Reshaping a nanobody against a chemoreceptor zinc-binding domain

The surface this nanobody covers consists of two helices and a loop near the N-terminus of a chemoreceptor zinc-binding domain-containing protein from Marinibacterium profundimaris. It mixes hydrophobic patches with exposed arginines. Every structure and effect described here is a prediction, with no binding measurements behind it.

Target: MNDAAPADLPPDTSILRAGIEDALADHNAMKQRLRNATRGGLLPGPALAISSEDTCRFGRWLQRLKQLPAIARSPHFRAVVTAHGALHRAAGHVARLIEDGQRDRATEELDGEAYRGAAGVLIAELEAWQRSL

Starting nanobody: QVQLVESGGGLVQPGGSLRLSCAASGFTISSALMGWYRQAPGKQRELVARFWGSSPIEYADSVKGRFTISGDNAKNTVYLQMNSLKPEDTAVYYCNAIPLSPYVDPDNYDYWGQGTQVTVSS

Modelled complex:
């Protein structure tokens, strides 16, 4: 007896494209808030929270999508999850330096290869995922 | 606001049938992972069935062949048809939704109804 429910149906592509565009905007906004904090502005939250990819709305959305097996198995989805986490680790490091009063070092890190590289990888993986739709 | 309202529970004899309904508002069920869960007294809440798109995608082993999950997009409602009911099916049945649209309030992972009681006894 077959229990063949179609577990492989992906979400509608318009839903996925909207989430990808939100991610680009959200993480650009995060960079701008970190930049302002290097100049004396307020951090958007504690460094521990900034380093956690699960507390931003894109991260929470990724956790919901993971419940669909077709998405969870996608190499594009997995690559985006990994790149997103790496960017949050880099952002959390910048935020930690700001909390410790090391704003000059935080500026260097925000402009440095670790942060720029992580951001670039996330953008590339989001674009690759979008093209696969 | 996202809301889920279950109905259709009640008292039924073994071998009987009930149909549960879960009316959703604040999102479209066609863009959400929908499910039924149940919790018997003193037990953990357990998955009964999941529905995605236009089709069931998962059933608990204990209900396969007896329960059917379905949806009506026009009424934005998910159903659980429960046949051949047994005393061990006695539980509060909860509707669950995981909306996948980024436009739905992202502050919550999922949403739950208040539950509807199903009692199977002679």
């Amino acid at each position: 007896m077959n229990d063949a429910a179609p577990a492989d149906l992906p979400p509608d592509t318009s839903i996925l494209r909207a989430g990808i565009e939100d991610a680009l905007a959200d993480h650009n906004a995060m960079k701008q808030r970190l930049r302002n904090a290097t100049r004396g502005g307020l951090l958007p939250g504690p460094a521990l929270a900034i380093s956690s990819e699960d507390t931003c709305r894109f991260g929470r959305w990724l956790q919901r999508l993971k419940q669909l097996p077709a998405i969870a198995r996608s190499p594009h989805f997995r690559a985006v999850v990994t790149a997103h986490g790496a960017l949050h680790r880099a952002a959390g490091h910048v935020a930690r330096l700001i909390e410790d009063g090391q704003r000059d070092r935080a500026t260097e890190e925000l402009d440095g290869e670790a942060y720029r590289g992580a951001a670039g990888v996330l953008i590339a993986e989001l674009e690759a995922w979008q093209r696969s739709l | 606001q996202v809301q889920l309202v279950e109905s259709g529970g009640g008292l039924v004899q073994p071998g009987g049938s009930l149909r549960l309904s879960c009316a959703a508002s604040g999102f479209t069920i066609s863009s959400a992972l929908m499910g039924w869960y149940r919790q018997a007294p003193g037990k953990q809440r357990e998955l009964v069935a999941r529905f995605w798109g236009s089709s069931p995608i998962e059933y608990a082993d204990s209900v396969k062949g007896r329960f059917t999950i379905s949806g009506d997009n026009a009424k934005n409602t998910v159903y659980l048809q429960m046949n051949s009911l047994k005393p061990e099916d006695t539980a509060v049945y909860y509707c669950n939704a995981i909306p996948l649209s980024p436009y739905v309030d992202p502050d919550n992972y999922d949403y739950w109804g208040q539950g509807t009681q199903v009692t199977v006894s002679s």

Numbering runs sequentially along each chain and follows no antibody scheme. At the outset, the nanobody's CDR3 lies across the target helices carrying I15 to G19 and R60 to Q67, CDR2 reaches the target loop around L9, and CDR1 touches target Q67 and L68. All replacements are in the nanobody, and each mutant is built from and compared with the best design so far, the incumbent.

The first mutant is P56E+Y103R. In CDR2, P56 only grazes target A5, while Y103 in CDR3 rests on target A18. The pair is expected to enhance affinity greatly and becomes the incumbent. The nanobody shifts, and E56 lies against target L68, P69 and A70, hydrogen bonding to the backbone of A70 and I71. R103 forms a salt bridge with target D22. Both residues find polar partners that their predecessors lacked, which probably explains the gain, though their shares cannot be separated.

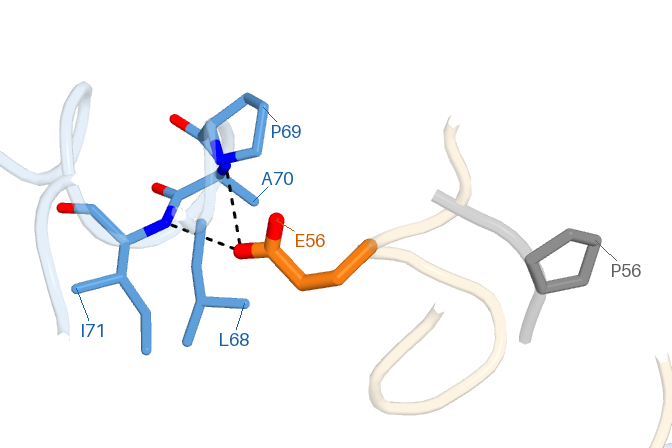
P56E beside target L68, P69, A70 and I71, with the old binder laid onto the new pose, the old side chain gray, the new one orange and the target's residues blue. Only one of the repeated predictions is pictured each time, with dashes for its possible hydrogen bonds; the text goes by what most predictions agree on, which may be fewer bonds.

S30T+L33G alters CDR1, where S30 shares a backbone hydrogen bond with target D12 and L33 leans on target L68. Expected affinity falls sharply. T30 touches target L9 but loses the hydrogen bond, and G33 hardly reaches L68. Removing the leucine side chain plausibly leaves a hydrophobic contact unfilled.

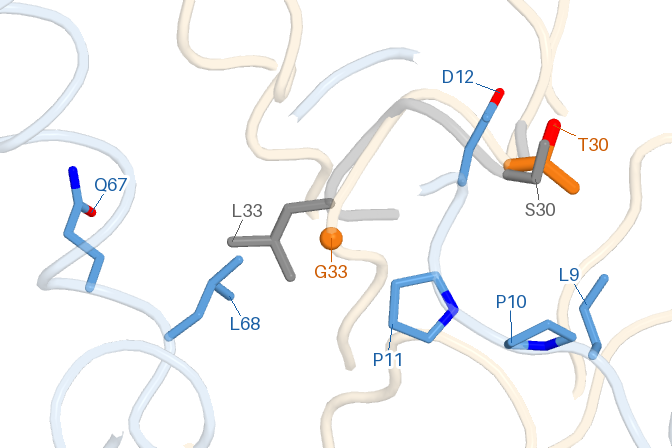
S30T+L33G near target L9, D12, Q67 and L68.

S55L+I98M replaces two residues at the margin: S55 skims target A70, and I98 now only brushes target R64 and Q67. This mutant is expected to enhance affinity, and both replacements are kept. L55 settles on target P11, and the longer, flexible M98 lies along R64 and Q67. Nanobody S54 also gains backbone hydrogen bonds to target P6 and L9, and framework S70 bonds to target D3. Better nonpolar reach seems to go with a firmer hold on the N-terminal loop.

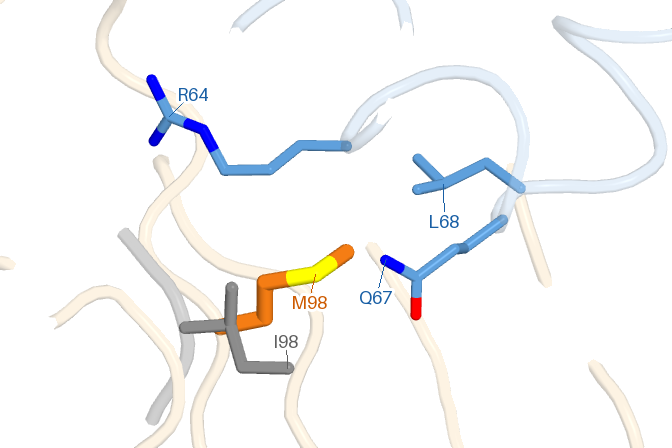
I98M with target R64, Q67 and L68.

In S30W+I57Y, aromatic rings replace the serine bonded to target D12 and an isoleucine lying on target P6. A large reduction in affinity is expected. The pose moves, with W30 on target P10 and I15 and Y57 on target M1. Nanobody W52 leaves target P11, and a salt bridge from framework R19 to target D3 breaks. The rings may be too bulky for the existing arrangement.

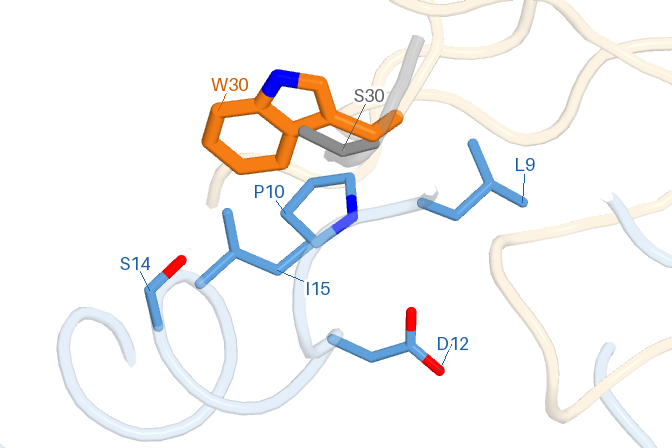
S30W near target P10, D12 and I15.

G53I+P102T changes a glycine lightly touching target P6, L9 and P11, and a proline nestled among target I15, A18, G19 and W61. It is expected to reduce affinity severely. No reliable pose emerges, so there are no new contacts to interpret. Isoleucine might crowd the target loop, or threonine might lack the fit and rigidity of proline.

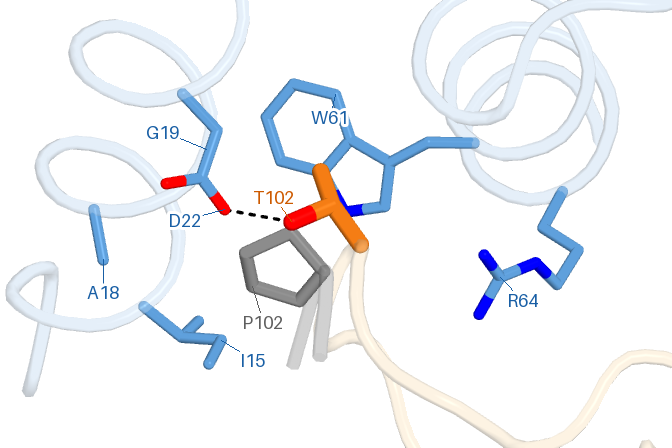
P102T with target I15, A18, G19 and W61.

R103Y+D107A concerns two salt bridges, from R103 to target D22 and from D107 to target R60. The mutant is expected to reduce affinity. Y103 still hydrogen bonds to D22, but A107 has no lasting contact. A neutral hydrogen bond probably cannot repay the loss of two charge pairs.

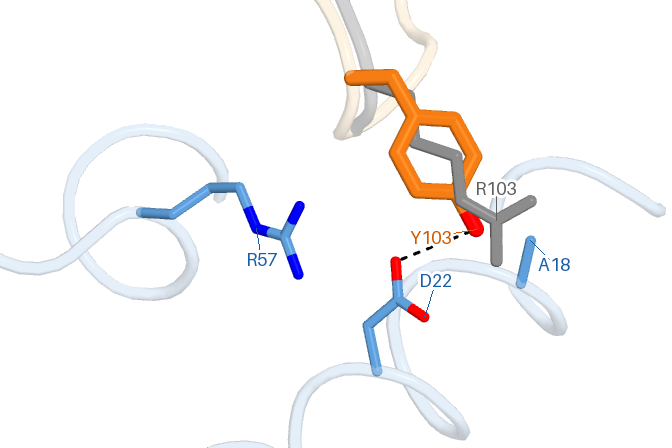
R103Y beside target A18, D22 and R57.

Next comes F51W+Y109F, at a phenylalanine covering target P6 and L9 and a tyrosine resting on target R64. Affinity is expected to drop. W51 keeps only L9, F109 scarcely meets R64, and nanobody S70 lets go of target D3. Even exchanges between aromatic residues appear to loosen the fit.

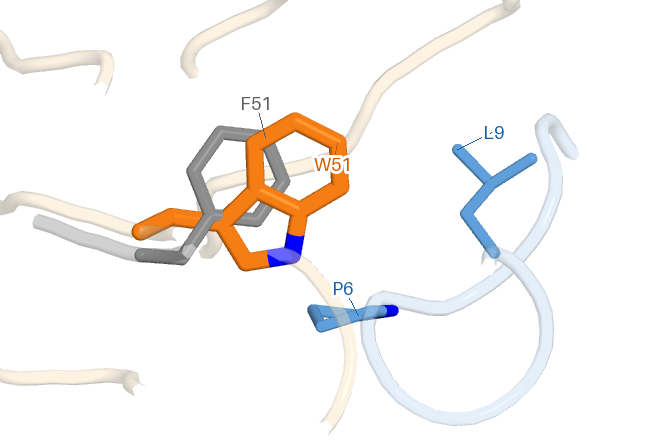
F51W with target P6 and L9.

G53S+P99A revisits the glycine by the target loop, along with a proline whose backbone bonds to target R64. Expected affinity is essentially unchanged, and the incumbent stays. S53 touches target P11 and A99 preserves the bond, which needs no particular side chain. Nanobody W52 loses P11, however, so gains and losses may cancel.

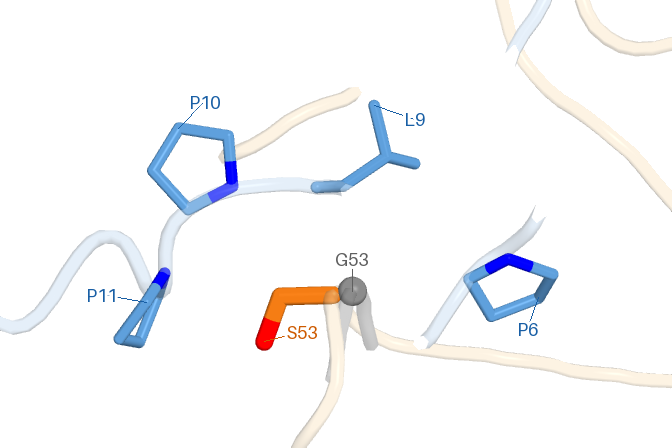
G53S beside target P6, L9 and P11.

L33V+L55N replaces the leucines on target L68 and P11, respectively. The change is expected to lower affinity. V33 still reaches L68, but N55 leaves P11, and nanobody S54 loses both its bonds to the loop backbone. This suggests that a hydrophobic residue at position 55 helps hold the loop in place.

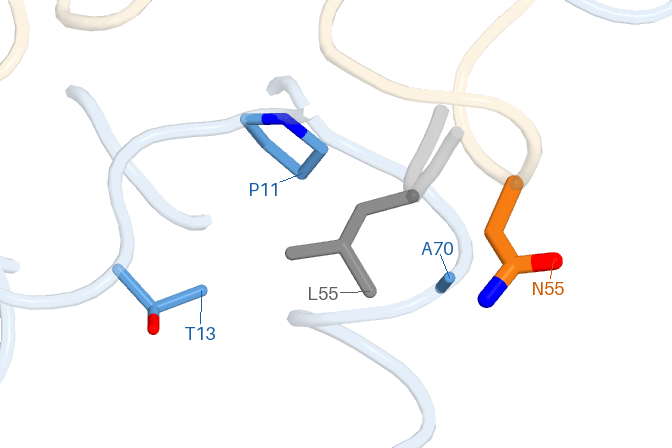
L55N near target P11, T13 and A70.

In S30I+S31K, the first serine bonds to the backbone of target D12, and the second is just within reach of target D12 and I15. A reduction in affinity is expected. Yet I30 keeps the bond and K31 adds a salt bridge to D12. Farther away, nanobody S70 and D72 lose target D3, which may outweigh the local gains.

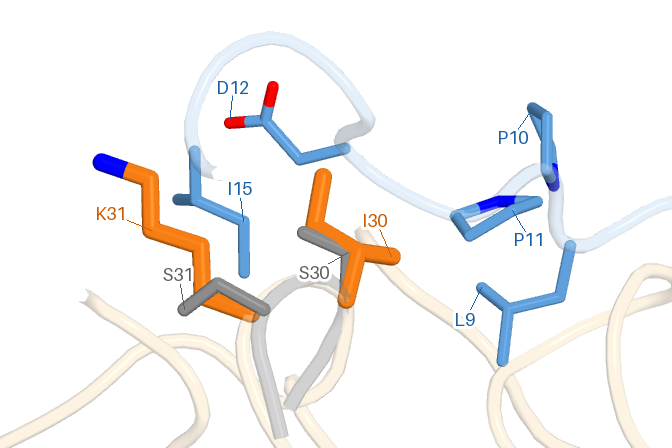
S30I+S31K with target L9, D12 and I15.

E56M+D107K swaps out two acids, one bonded to the backbone of target A70 and I71, the other paired with target R60. This is expected to reduce affinity. M56 retains contact with target L68 and P69 but makes neither hydrogen bond, and K107 finds no stable partner. Nanobody R103 also ends up near the like charge of target R57. Added positive charge probably suits this arginine-rich face poorly.

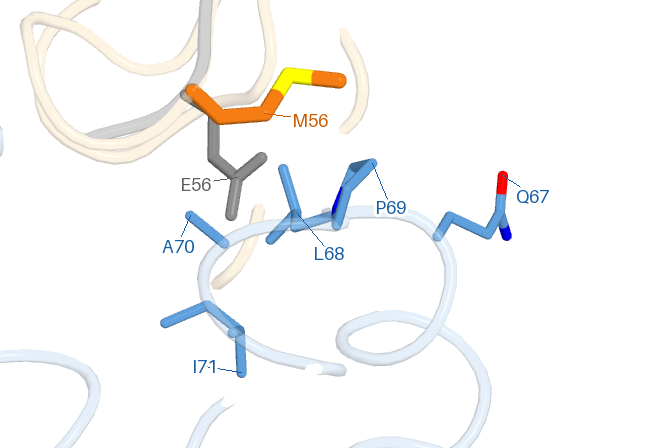
E56M alongside target L68, P69, A70 and I71.

S101F+P102G alters the middle of CDR3, where the backbone of S101 bonds to target R64 and P102 sits against target I15, A18, G19 and W61. Expected affinity plunges, and the complex cannot be placed with confidence. Both mutants lacking P102 share this fate, which points to the proline, although each carries a bulky second replacement that could be responsible.

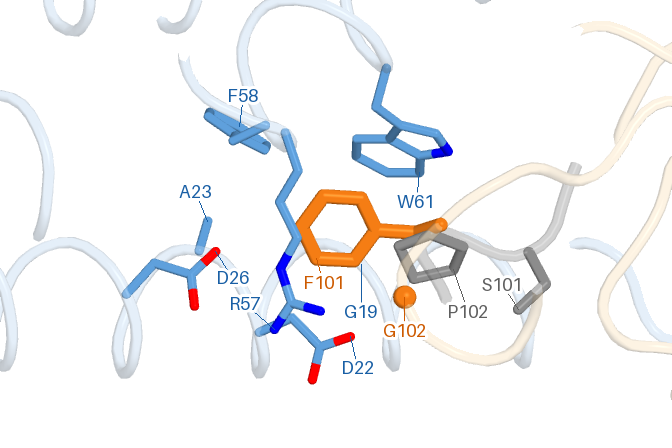
S101F+P102G near target G19, D22, R57 and W61.

M98D+D107W replaces the methionine along target R64 and Q67 and the aspartate paired with target R60. The pair is expected to reduce affinity greatly. D98 barely meets R64 despite its opposite charge, and W107 makes no steady contact. Aspartate is probably too short to stand in for methionine, and the R60 salt bridge is lost as well.

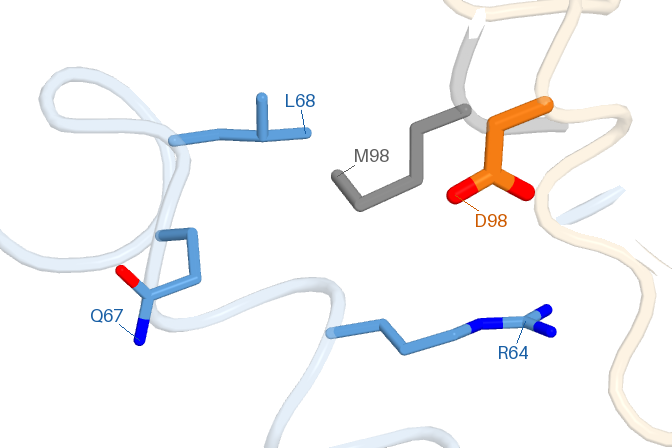
M98D with target R64, Q67 and L68.

P99D+S101N changes two residues that both bond to target R64 through their backbones. It is expected to enhance affinity and takes over as the incumbent. Both bonds survive, N101 adds contact with target I15, and nanobody S31 gains a hydrogen bond to target D12. The negative charge of D99 may also suit the nearby arginines, though it forms no salt bridge.

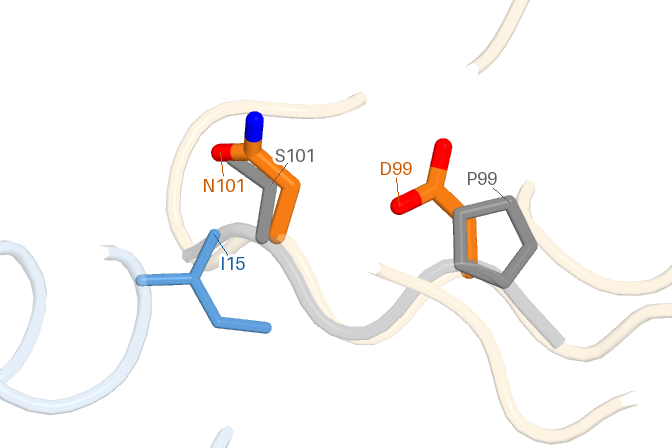
P99D+S101N, with target I15 drawn.

S30F+D107R returns to the serine bonded to target D12 and the aspartate facing target R60. Here affinity is expected to decline. F30 keeps the backbone bond, but R107 has no steady partner, and neighbouring P106 loses its own bond to R60. Repulsion between the arginines is a likely contributor.

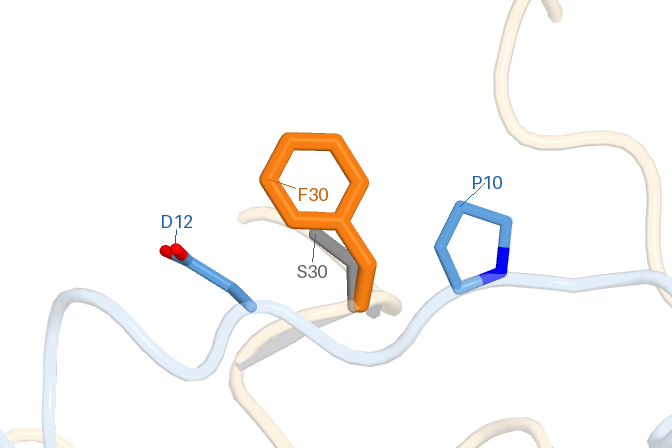
S30F beside target P10 and D12.

In S31M+L100Q, S31 bonds to target D12 and touches target I15, while L100 lies on target L68 and bonds to target W61 through its backbone. A steep loss of affinity is expected. No dependable pose is found. Polar glutamine may suit the hydrophobic site poorly, and methionine cannot supply the serine's hydroxyl.

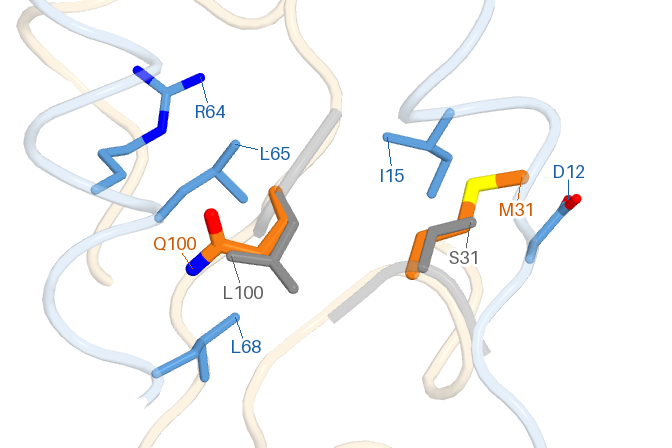
S31M+L100Q with target D12, I15, R64 and L68.

The best design overall carries S55L+P56E+I98M+P99D+S101N+Y103R. It has a confidently modelled interface and is expected to bind far more tightly than the starting nanobody.

Final nanobody: QVQLVESGGGLVQPGGSLRLSCAASGFTISSALMGWYRQAPGKQRELVARFWGSLEIEYADSVKGRFTISGDNAKNTVYLQMNSLKPEDTAVYYCNAMDLNPRVDPDNYDYWGQGTQVTVSS

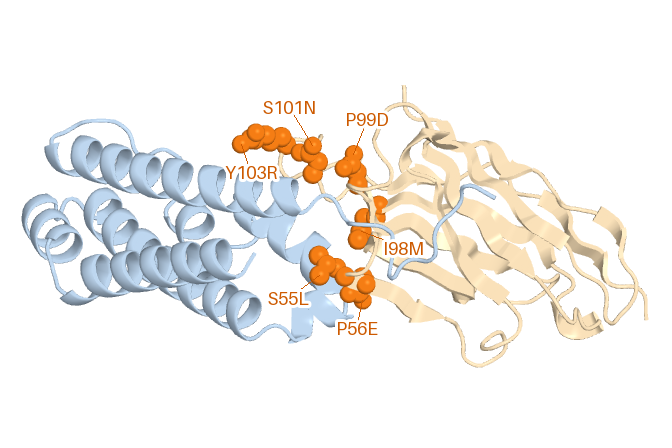
The whole final complex, with the target pale blue, the nanobody pale orange and the side chains that differ from the start as orange spheres.

Since replacements came in pairs, lessons about single positions remain inferences. The predictions favor three polar anchors on the nanobody: E56 against the backbone of target A70, R103 opposite target D22, and D107 opposite target R60. They also favor hydrophobic side chains, with L33, W52 and L100 around target L68, F51 and L55 on the target's N-terminal loop, M98 along target R64 and Q67, and P102 between target I15 and W61. Nanobody positions 99 and 101 hold target R64 through their backbones and allow some variety, with aspartate and asparagine the best pair tried. The predictions argue against anything larger than serine at nanobody positions 30 and 31, against losing the acid at 107 or the proline at 102, and against replacements that loosen the hold on the target's N-terminal loop.